# Redesigning an antibody against dihydrodipicolinate reductase

The target is a Paracoccaceae protein annotated as dihydrodipicolinate reductase, possibly just one domain of it. The site spans strands and loops, where hydrophobic side chains lie alongside several arginines.

Target sequence: MITAIFLSLMATSAAAQETLIKRSDFLSAVATNILEIRLLSLQLKVLDSGEITGKAFGRGVTGSWEWTDGFFCRSMTWGDRELEYNCQQVKKDGASLIFTSDKGTGRSATFYLRPETQ

Starting antibody variable fragment: VH: QVQLVQSGAEVKKPGASVKVSCKASGYIDTYAFINWMRQAPGQGLEWMGWIFTASGRQTYADKFQGRVTFTLDTSISTAYMELSRLRSDDTAVYYCARSLFIGFTPSDFDIWGQGTLVTVSS VL: DVVMTQSPLSLPVTLGQPASISCRSSQSWLYRTKGNKLHWYLQKPGQSPQLLIYEVSKRFSGVPDRFSGSGSGTDFTLKISRVEAEDVGVYYCMQDVDFIATFGQGTKLEIK

The two are predicted to dock like this:
């Protein structure tokens, strides 16, 4: 007679948001992941080289970034629209990154970290 | 200074369709969402969905899927909402509102149209 | 399915007194991003809604500093430190998850 073992679902994790201050911590979060917003058909790849590539609403994204004084500072072109240089506070919240413009004082964008397939 | 100006009030019978327009008084931002909401008499706000200005891609709230269509005429900076197979409980004020999409951050609904009353009665 | 629940639904307040409105979001395992996409709108009598507070606590341009927002997780609060006659109207919270918006039922603030 085989006894079934019941596994109770444990309480949810209490993962706190973490502000990323070091470039290395930021790269650890993005190096093997695609930044994604599925509803917008938006996928971005942030490369160690300082390049940004991707697509949003079927239009290409290209850009560059640097890590300056604890901020993600980037410029991008999306289709025919230029997105000006802006330095952003980055927080990690589980499987998401939250980018807050104007060094943390502006509006926020949240990206899901989707693992890249090999 | 951008304003959203909506078409005038409409009276419809059940089973008909209504098409409400929402015109930007200046240039419509190419990278913006035009959201549609409604408010039945004495009730709260209800989100119906959006259309993205650069691509014309739409998203509809589940409740309205199959009855509502958003369209865009960029040559005259105008968005449209068409609601079909009208029922008496579709009587409401319909609003358009803009969300800018700056730096992949949504703005909230920062500019609203004045509203369009649609009355559905037999 | 996100449901936003406001409390109270009717809020009579004496002029010059504080007011507090709460907003609670239901939880769903389908929504992984929490908390910071919560906005507050005011609809004054006979007017379209207007933005007051975005991203929980950030005042929109031109909004008086007597308005403040707070909260995290599923629980959020709008406070008015001293209610003025011009504050009359219906207050809505709204949560935006991946560009899908959900409004609360509204709180009607009146001067008693």
């Amino acid at each position: 007679m085989i006894t079934a073992i019941f596994l109770s679902l444990m309480a949810t994790s209490a993962a706190a948001q973490e502000t990323l201050i070091k470039r290395s911590d930021f790269l650890s979060a993005v190096a093997t992941n695609i930044l994604e917003i599925r509803l917008l058909s938006l996928q971005l790849k942030v490369l160690d080289s300082g390049e940004i590539t991707g697509k949003a609403f079927g239009r290409g994204v290209t850009g560059s970034w640097e890590w300056t004084d604890g901020f993600f500072c980037r410029s991008m072109t999306w289709g025919d629209r230029e997105l000006e240089y802006n330095c952003q506070q980055v927080k990690k919240d589980g499987a998401s990154l939250i980018f807050t413009s104007d060094k943390g004082t502006g509006r926020s964008a949240t990206f899901y970290l989707r693992p890249e397939t090999q | 200074q951008v304003q959203l100006v909506q078409s005038g009030a409409e009276v419809k019978k059940p089973g008909a369709s209504v098409k409400v327009s929402c015109k930007a008084s200046g240039y419509i931002d190419t990278y913006a969402f035009i959201n549609w909401m409604r408010q039945a008499p004495g009730q709260g706000l209800e989100w119906m969905g959006w259309i993205f200005t650069a691509s014309g891609r739409q998203t509809y709230a589940d409740k309205f899927q199959g009855r509502v269509t958003f369209t865009l005429d960029t040559s005259i900076s105008t968005a449209y909402m068409e609601l079909s197979r009208l029922r008496s409980d579709d009587t409401a004020v319909y609003y358009c509102a803009r969300s800018l999409f700056i730096g992949f951050t949504p703005s909230d609904f920062d500019i609203w149209g004045q509203g369009t009353l649609v009355t559905v009665s037999s | 399915d996100v449901v936003m629940t406001q409390s109270p639904l009717s809020l009579p307040v004496t002029l010059g007194q504080p007011a507090s409105i709460s907003c609670r979001s239901s939880q769903s395992w389908l929504y992984r991003t929490k908390g910071n996409k919560l906005h507050w709108y005011l609809q004054k009598p006979g007017q379209s809604p207007q933005l007051l507070i975005y991203e929980v606590s950030k005042r929109f341009s031109g909004v008086p500093d007597r308005f403040s927002g707070s909260g995290s997780g599923t629980d959020f609060t709008l406070k008015i430190s001293r209610v003025e006659a011009e504050d009359v109207g219906v207050y809505y919270c709204m949560q935006d998850v991946d560009f899908i918006a959900t409004f609360g039922q509204g709180t009607k603030l009146e001067i008693k």

All structures and binding outcomes here are computed predictions, and none comes from an experiment. Numbering runs sequentially along each chain, without a standard antibody scheme, and CDRs are the antibody's recognition loops. Each step applies replacements chosen by a script to the working design, the best one so far, and is judged against it.

1. What happens on changing heavy-chain tyrosine 31 to histidine and isoleucine 102 to leucine? The tyrosine, in CDR-H1, hydrogen-bonds to target Arg59, Asp80 and the Trp78 backbone, and rests against target Trp78 and Arg81. The CDR-H3 isoleucine has no steady partner. The predicted effect is negative. Histidine keeps the packing but loses the hydrogen bonds, while leucine only grazes target Arg81. The missing bonds are a likely cause, though the two replacements cannot be separated.

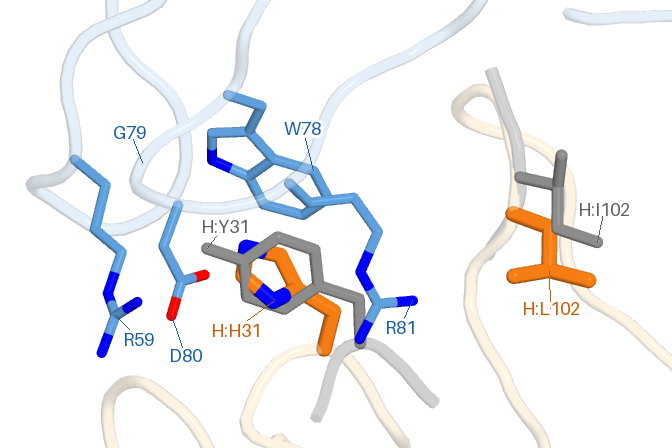
Heavy-chain tyrosine 31 to histidine and isoleucine 102 to leucine, with old side chains gray, new ones orange, and target residues including Arg59, Trp78, Asp80 and Arg81 blue. Throughout, dashed lines are the polar contacts of just the one model drawn; the text goes by what most predictions agree on, which may be fewer bonds.

2. How does the design respond to light-chain threonine 33 to asparagine and phenylalanine 99 to proline? The CDR-L1 threonine brushes target Ser96 and Thr110, and the CDR-L3 phenylalanine covers target Ile37, Leu39 and Leu40. The pair has a negative predicted effect. The variant cannot be placed reliably on the target, so its contacts are unknown. Proline removes an aromatic ring and constrains the backbone, and either could disturb the fit.

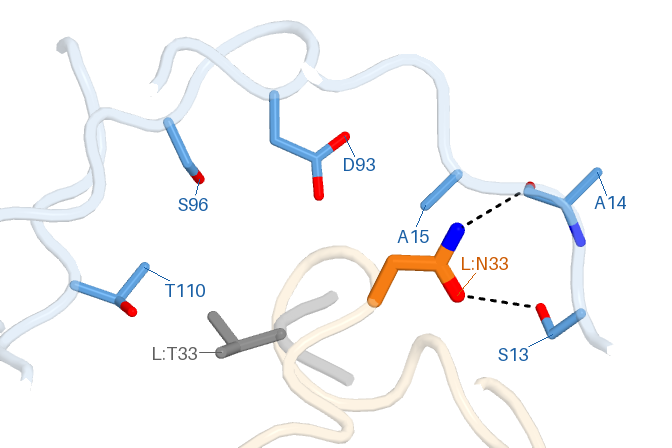
Light-chain threonine 33 to asparagine, with target residues including Asp93, Ser96 and Thr110.

3. What about heavy-chain aspartate 108 to asparagine with light-chain phenylalanine 99 to histidine? The CDR-H3 aspartate forms a salt bridge with target Arg107, while the phenylalanine lies on target Ile37, Leu39 and Leu40. Here too the predicted effect is negative, and the binding geometry is uncertain. Removing a charge beside arginine or putting a polar ring on a greasy patch could each be responsible.

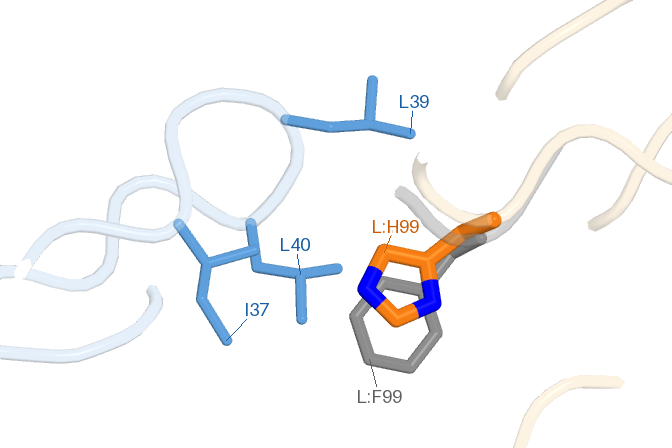
Light-chain phenylalanine 99 to histidine, beside target Ile37, Leu39 and Leu40.

4. What comes of heavy-chain phenylalanine 104 to leucine? This CDR-H3 ring nestles among target Leu42, Leu44, Val61, Met76, Trp78, Leu83 and Phe111. The predicted effect is roughly neutral, and phenylalanine stays. Leucine reaches only target Leu42 and Met76, so the contacts alone would suggest a loss. Perhaps a smaller hydrophobic side chain covers enough of this surface.

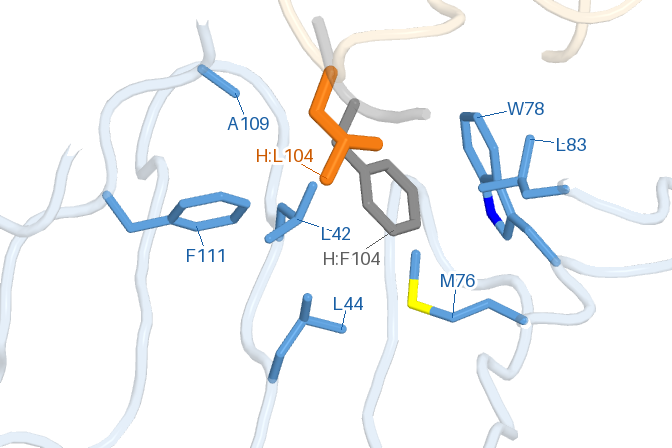
Heavy-chain phenylalanine 104 to leucine, among target residues including Leu42, Met76, Trp78 and Phe111.

5. How does light-chain isoleucine 100 to phenylalanine fare? The isoleucine, in CDR-L3, leans on target Leu39. The prediction is essentially unchanged, and the replacement is not kept. The ring only skims that leucine, so its extra bulk appears to add no useful packing.

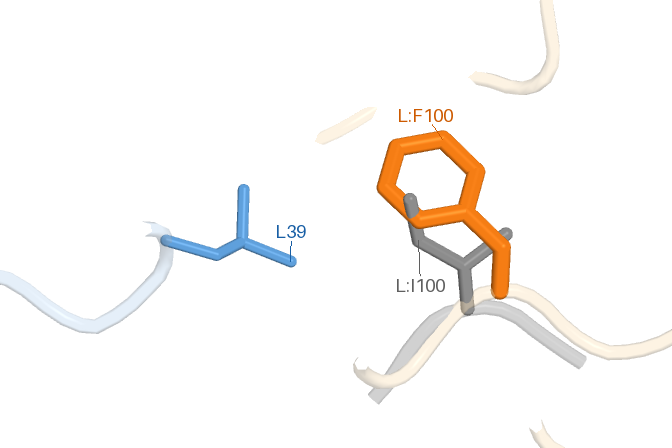
Light-chain isoleucine 100 to phenylalanine, next to target Leu39.

6. What does heavy-chain serine 107 to tyrosine do? The serine, in CDR-H3, sits against target Arg107. The predicted effect is positive, and this variant becomes the working design. The tyrosine itself has no steady target contact. Elsewhere, heavy-chain Pro106 now meets target Arg107 and heavy-chain Tyr31 gains packing against target Arg59, while contacts with target Val61 and Ser108 drop away. The benefit may come indirectly from how the loop settles, but the contacts offer no clear explanation.

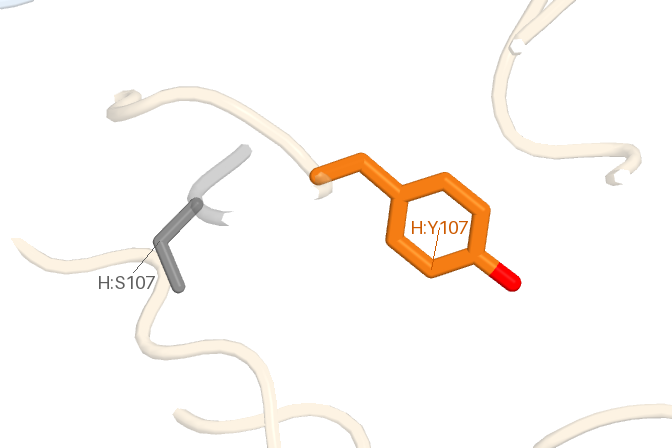
Heavy-chain serine 107 to tyrosine, with the old binder overlaid on the new pose and no target residue near enough to draw.

7. What follows from heavy-chain phenylalanine 101 to serine plus light-chain phenylalanine 99 to tyrosine? In the working design, the first ring, in CDR-H3, touches target Leu40, Leu42 and Trp78, and the second touches target Ile37 and Leu40. The predicted effect is strongly negative. No dependable model of the complex emerges. Serine gives up a large nonpolar surface and tyrosine brings a hydroxyl to a hydrophobic patch, so both are plausible culprits.

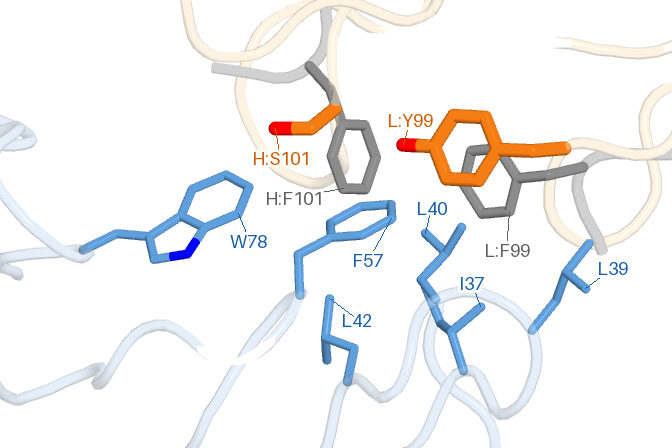
Heavy-chain phenylalanine 101 to serine and light-chain phenylalanine 99 to tyrosine, overlaid on the earlier design's pose with target residues including Ile37, Leu40 and Trp78.

8. What if the replacements are heavy-chain phenylalanine 52 to tryptophan and aspartate 108 to tryptophan? The CDR-H2 phenylalanine contacts target Phe57 and Trp78, and the aspartate pairs with target Arg107. Together they have a negative predicted effect. Heavy-chain Trp52 keeps the same aromatic partners, but heavy-chain Trp108 finds no steady contact, and the backbone bond from heavy-chain Ala54 to target Arg59 disappears. The cost may lie in the lost salt bridge, a nudged CDR-H2, or both.

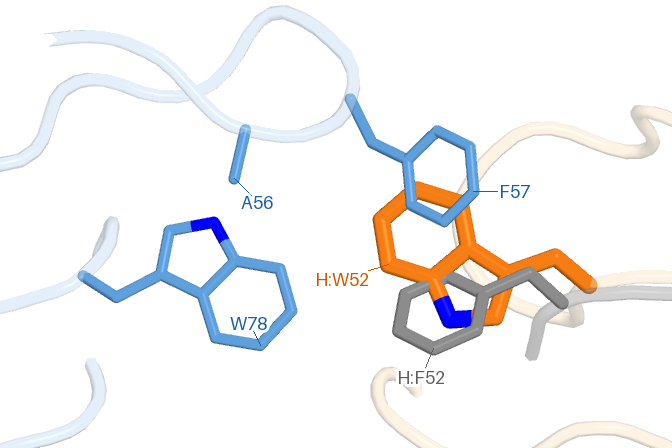
Heavy-chain phenylalanine 52 to tryptophan, with target Ala56, Phe57 and Trp78.

9. Where do heavy-chain serine 55 to alanine and glycine 103 to aspartate lead? The CDR-H2 serine hardly reaches target Phe57, and the CDR-H3 glycine grazes target Leu83 and Ala109. The predicted effect is positive, so both join the working design. Alanine settles against target Phe57, aspartate makes a salt bridge with target Arg74, and heavy-chain Tyr107 now rests on target Arg107. The new charge pair is an appealing explanation, but neither replacement is tested alone.

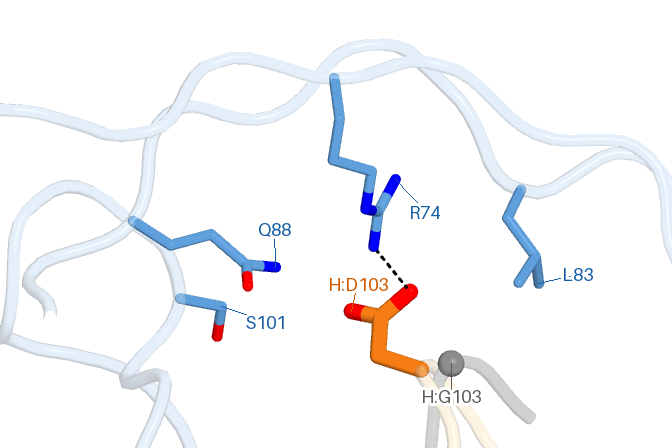
Heavy-chain glycine 103 to aspartate, with target Arg74, Leu83, Gln88 and Ser101.

10. How do heavy-chain alanine 54 to aspartate and arginine 57 to leucine play out in CDR-H2? The alanine's backbone hydrogen-bonds to target Arg59. The arginine bonds to target Ser41 and the Leu39 backbone while lying against target Phe57. A large negative effect is predicted. Aspartate gains a salt bridge with target Arg59, and leucine keeps the packing but cannot make the arginine's hydrogen bonds. Heavy-chain Tyr31 also loses its bond to target Arg59, and heavy-chain Asp29 its salt bridge with target Arg81. The new charge pair apparently cannot repay the disruption of this polar network.

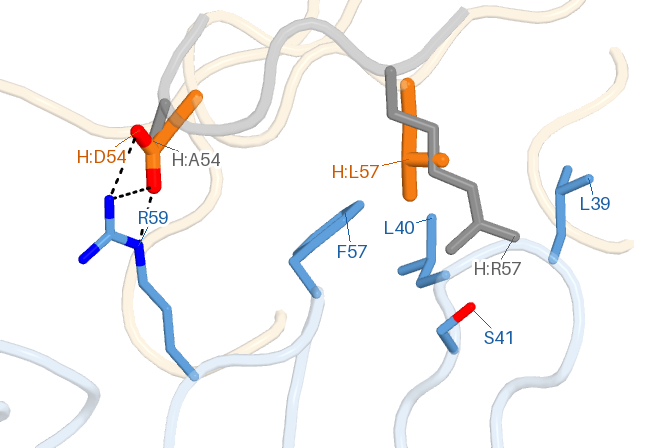
Heavy-chain alanine 54 to aspartate and arginine 57 to leucine, with target Leu39, Leu40, Ser41, Phe57 and Arg59.

11. What is the effect of light-chain tyrosine 31 to histidine? This CDR-L1 residue has no consistent contact with the target. The predicted effect is about neutral, and the working design keeps tyrosine. Histidine finds no partner either, which probably explains the indifference.

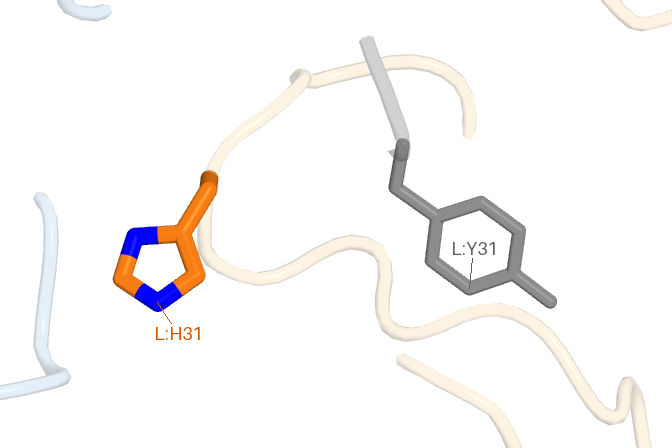
Light-chain tyrosine 31 to histidine, with the old binder overlaid on the new pose and no target residue within drawing range.

12. What happens with heavy-chain phenylalanine 101 to isoleucine? The ring currently lies against target Leu40 and Trp78. The predicted effect comes out negative. Isoleucine retains target Trp78 and gains a backbone hydrogen bond to target Arg81, but lets go of target Leu40. Other heavy-chain contacts with target Leu40, Leu44 and Phe57 also fall away. Together with step 7, this suggests that the position needs the ring's reach as well as its hydrophobicity.

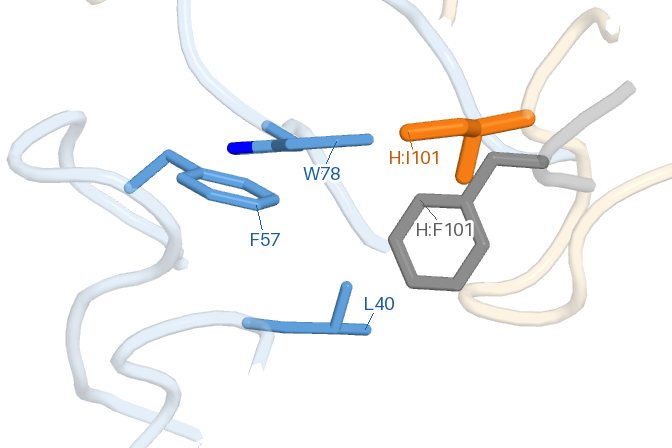
Heavy-chain phenylalanine 101 to isoleucine, beside target Leu40, Phe57 and Trp78.

13. How does heavy-chain aspartate 108 to glutamate turn out? In the current working design, the aspartate makes only marginal contact with target Arg107. The predicted effect is strongly positive, and glutamate is carried forward. It forms a salt bridge with that arginine, as does light-chain Glu55, which gives up its hydrogen bonds to target Ser108. Glutamate's extra methylene probably brings the same charge within better reach, letting both chains engage the arginine. That reading also fits the setbacks involving uncharged asparagine and tryptophan here.

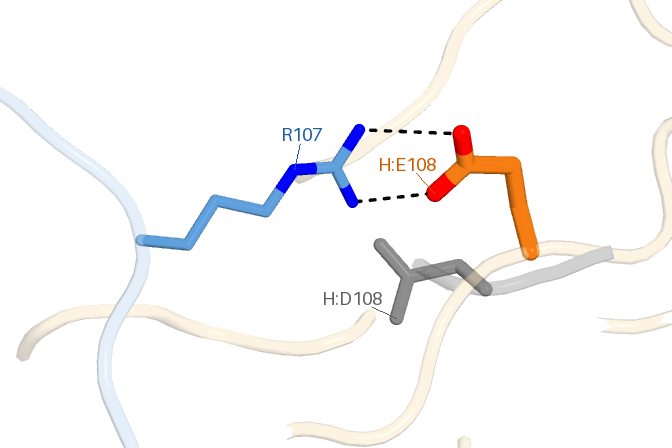
Heavy-chain aspartate 108 to glutamate, with target Arg107.

14. What results from heavy-chain tyrosine 31 to asparagine and light-chain glutamate 55 to methionine? The tyrosine hydrogen-bonds to target Arg59 and touches target Trp78 and Arg81, while the CDR-L2 glutamate pairs with target Arg107. For this combination the predicted effect is negative. Both new side chains preserve the packing, but the hydrogen bond and salt bridge are gone. Touching these arginines seems a poor substitute for bonding to them, though each replacement's share is unknown.

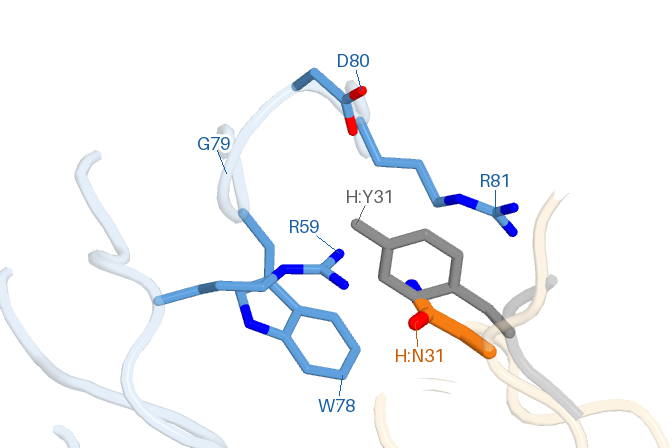
Heavy-chain tyrosine 31 to asparagine, with target residues including Arg59, Trp78 and Arg81.

15. What does light-chain phenylalanine 99 to leucine bring? The ring covers target Ile37 and Leu40. The predicted effect is strongly negative. Leucine contacts target Leu39 and Leu40 but misses Ile37, and neighbouring light-chain Asp98 loses its hydrogen bond to target Tyr112. Unlike the proline, histidine and tyrosine variants, this one isolates the position. All are consistent with a preference for a large, flat, nonpolar side chain.

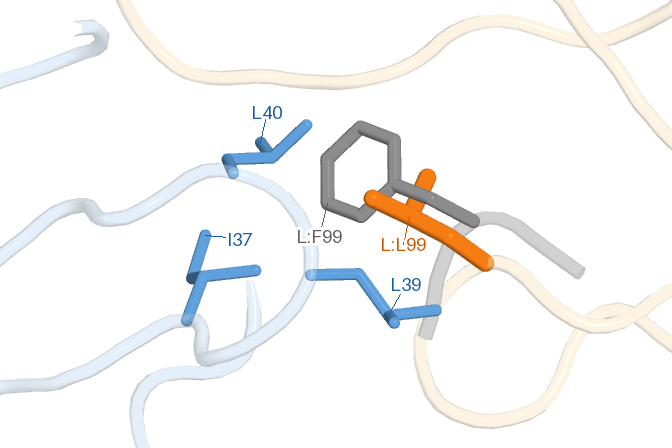
Light-chain phenylalanine 99 to leucine, against target Ile37, Leu39 and Leu40.

The best design overall comes from step 13. It carries four heavy-chain replacements: serine 55 to alanine, glycine 103 to aspartate, serine 107 to tyrosine and aspartate 108 to glutamate. Its predicted binding is far better than the starting antibody's, and its interface is modelled with confidence.

Final sequence: VH: QVQLVQSGAEVKKPGASVKVSCKASGYIDTYAFINWMRQAPGQGLEWMGWIFTAAGRQTYADKFQGRVTFTLDTSISTAYMELSRLRSDDTAVYYCARSLFIDFTPYEFDIWGQGTLVTVSS VL: DVVMTQSPLSLPVTLGQPASISCRSSQSWLYRTKGNKLHWYLQKPGQSPQLLIYEVSKRFSGVPDRFSGSGSGTDFTLKISRVEAEDVGVYYCMQDVDFIATFGQGTKLEIK

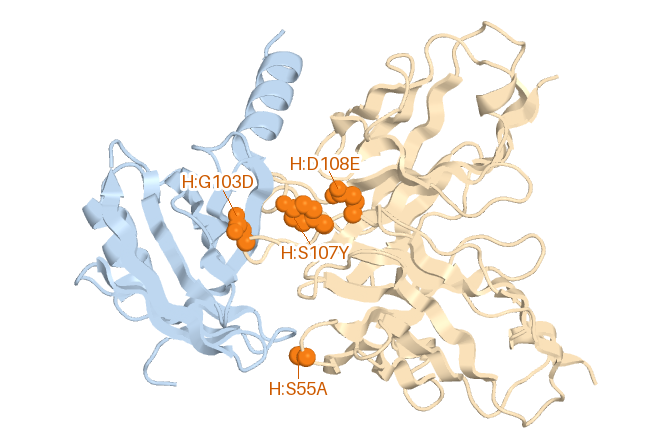
The whole final complex, with the target pale blue, the binder pale orange and side chains that differ from the start as orange spheres.

For this target, the predictions favor hydrophobic packing combined with well-placed acidic side chains. Light-chain Phe99 covers target Ile37 and Leu40, and heavy-chain Phe101 meets target Leu40, Phe57 and Trp78. Both do best as phenylalanine among the residues tried, whereas heavy-chain Phe104 tolerates leucine.

The clearest predicted gain comes at target Arg107, held by heavy-chain Glu108 and light-chain Glu55, with heavy-chain Tyr107 favored alongside. Heavy-chain Asp103 opposite target Arg74 is also favored, at least in company with heavy-chain Ala55. Paired replacements suggest keeping the hydrogen bonds of heavy-chain Tyr31 and Arg57 too.

The predictions argue against shrinking the rings at light-chain 99 and heavy-chain 101 or making them polar, against neutralizing the acids around target Arg107, and against adding a salt bridge at the expense of an existing polar network.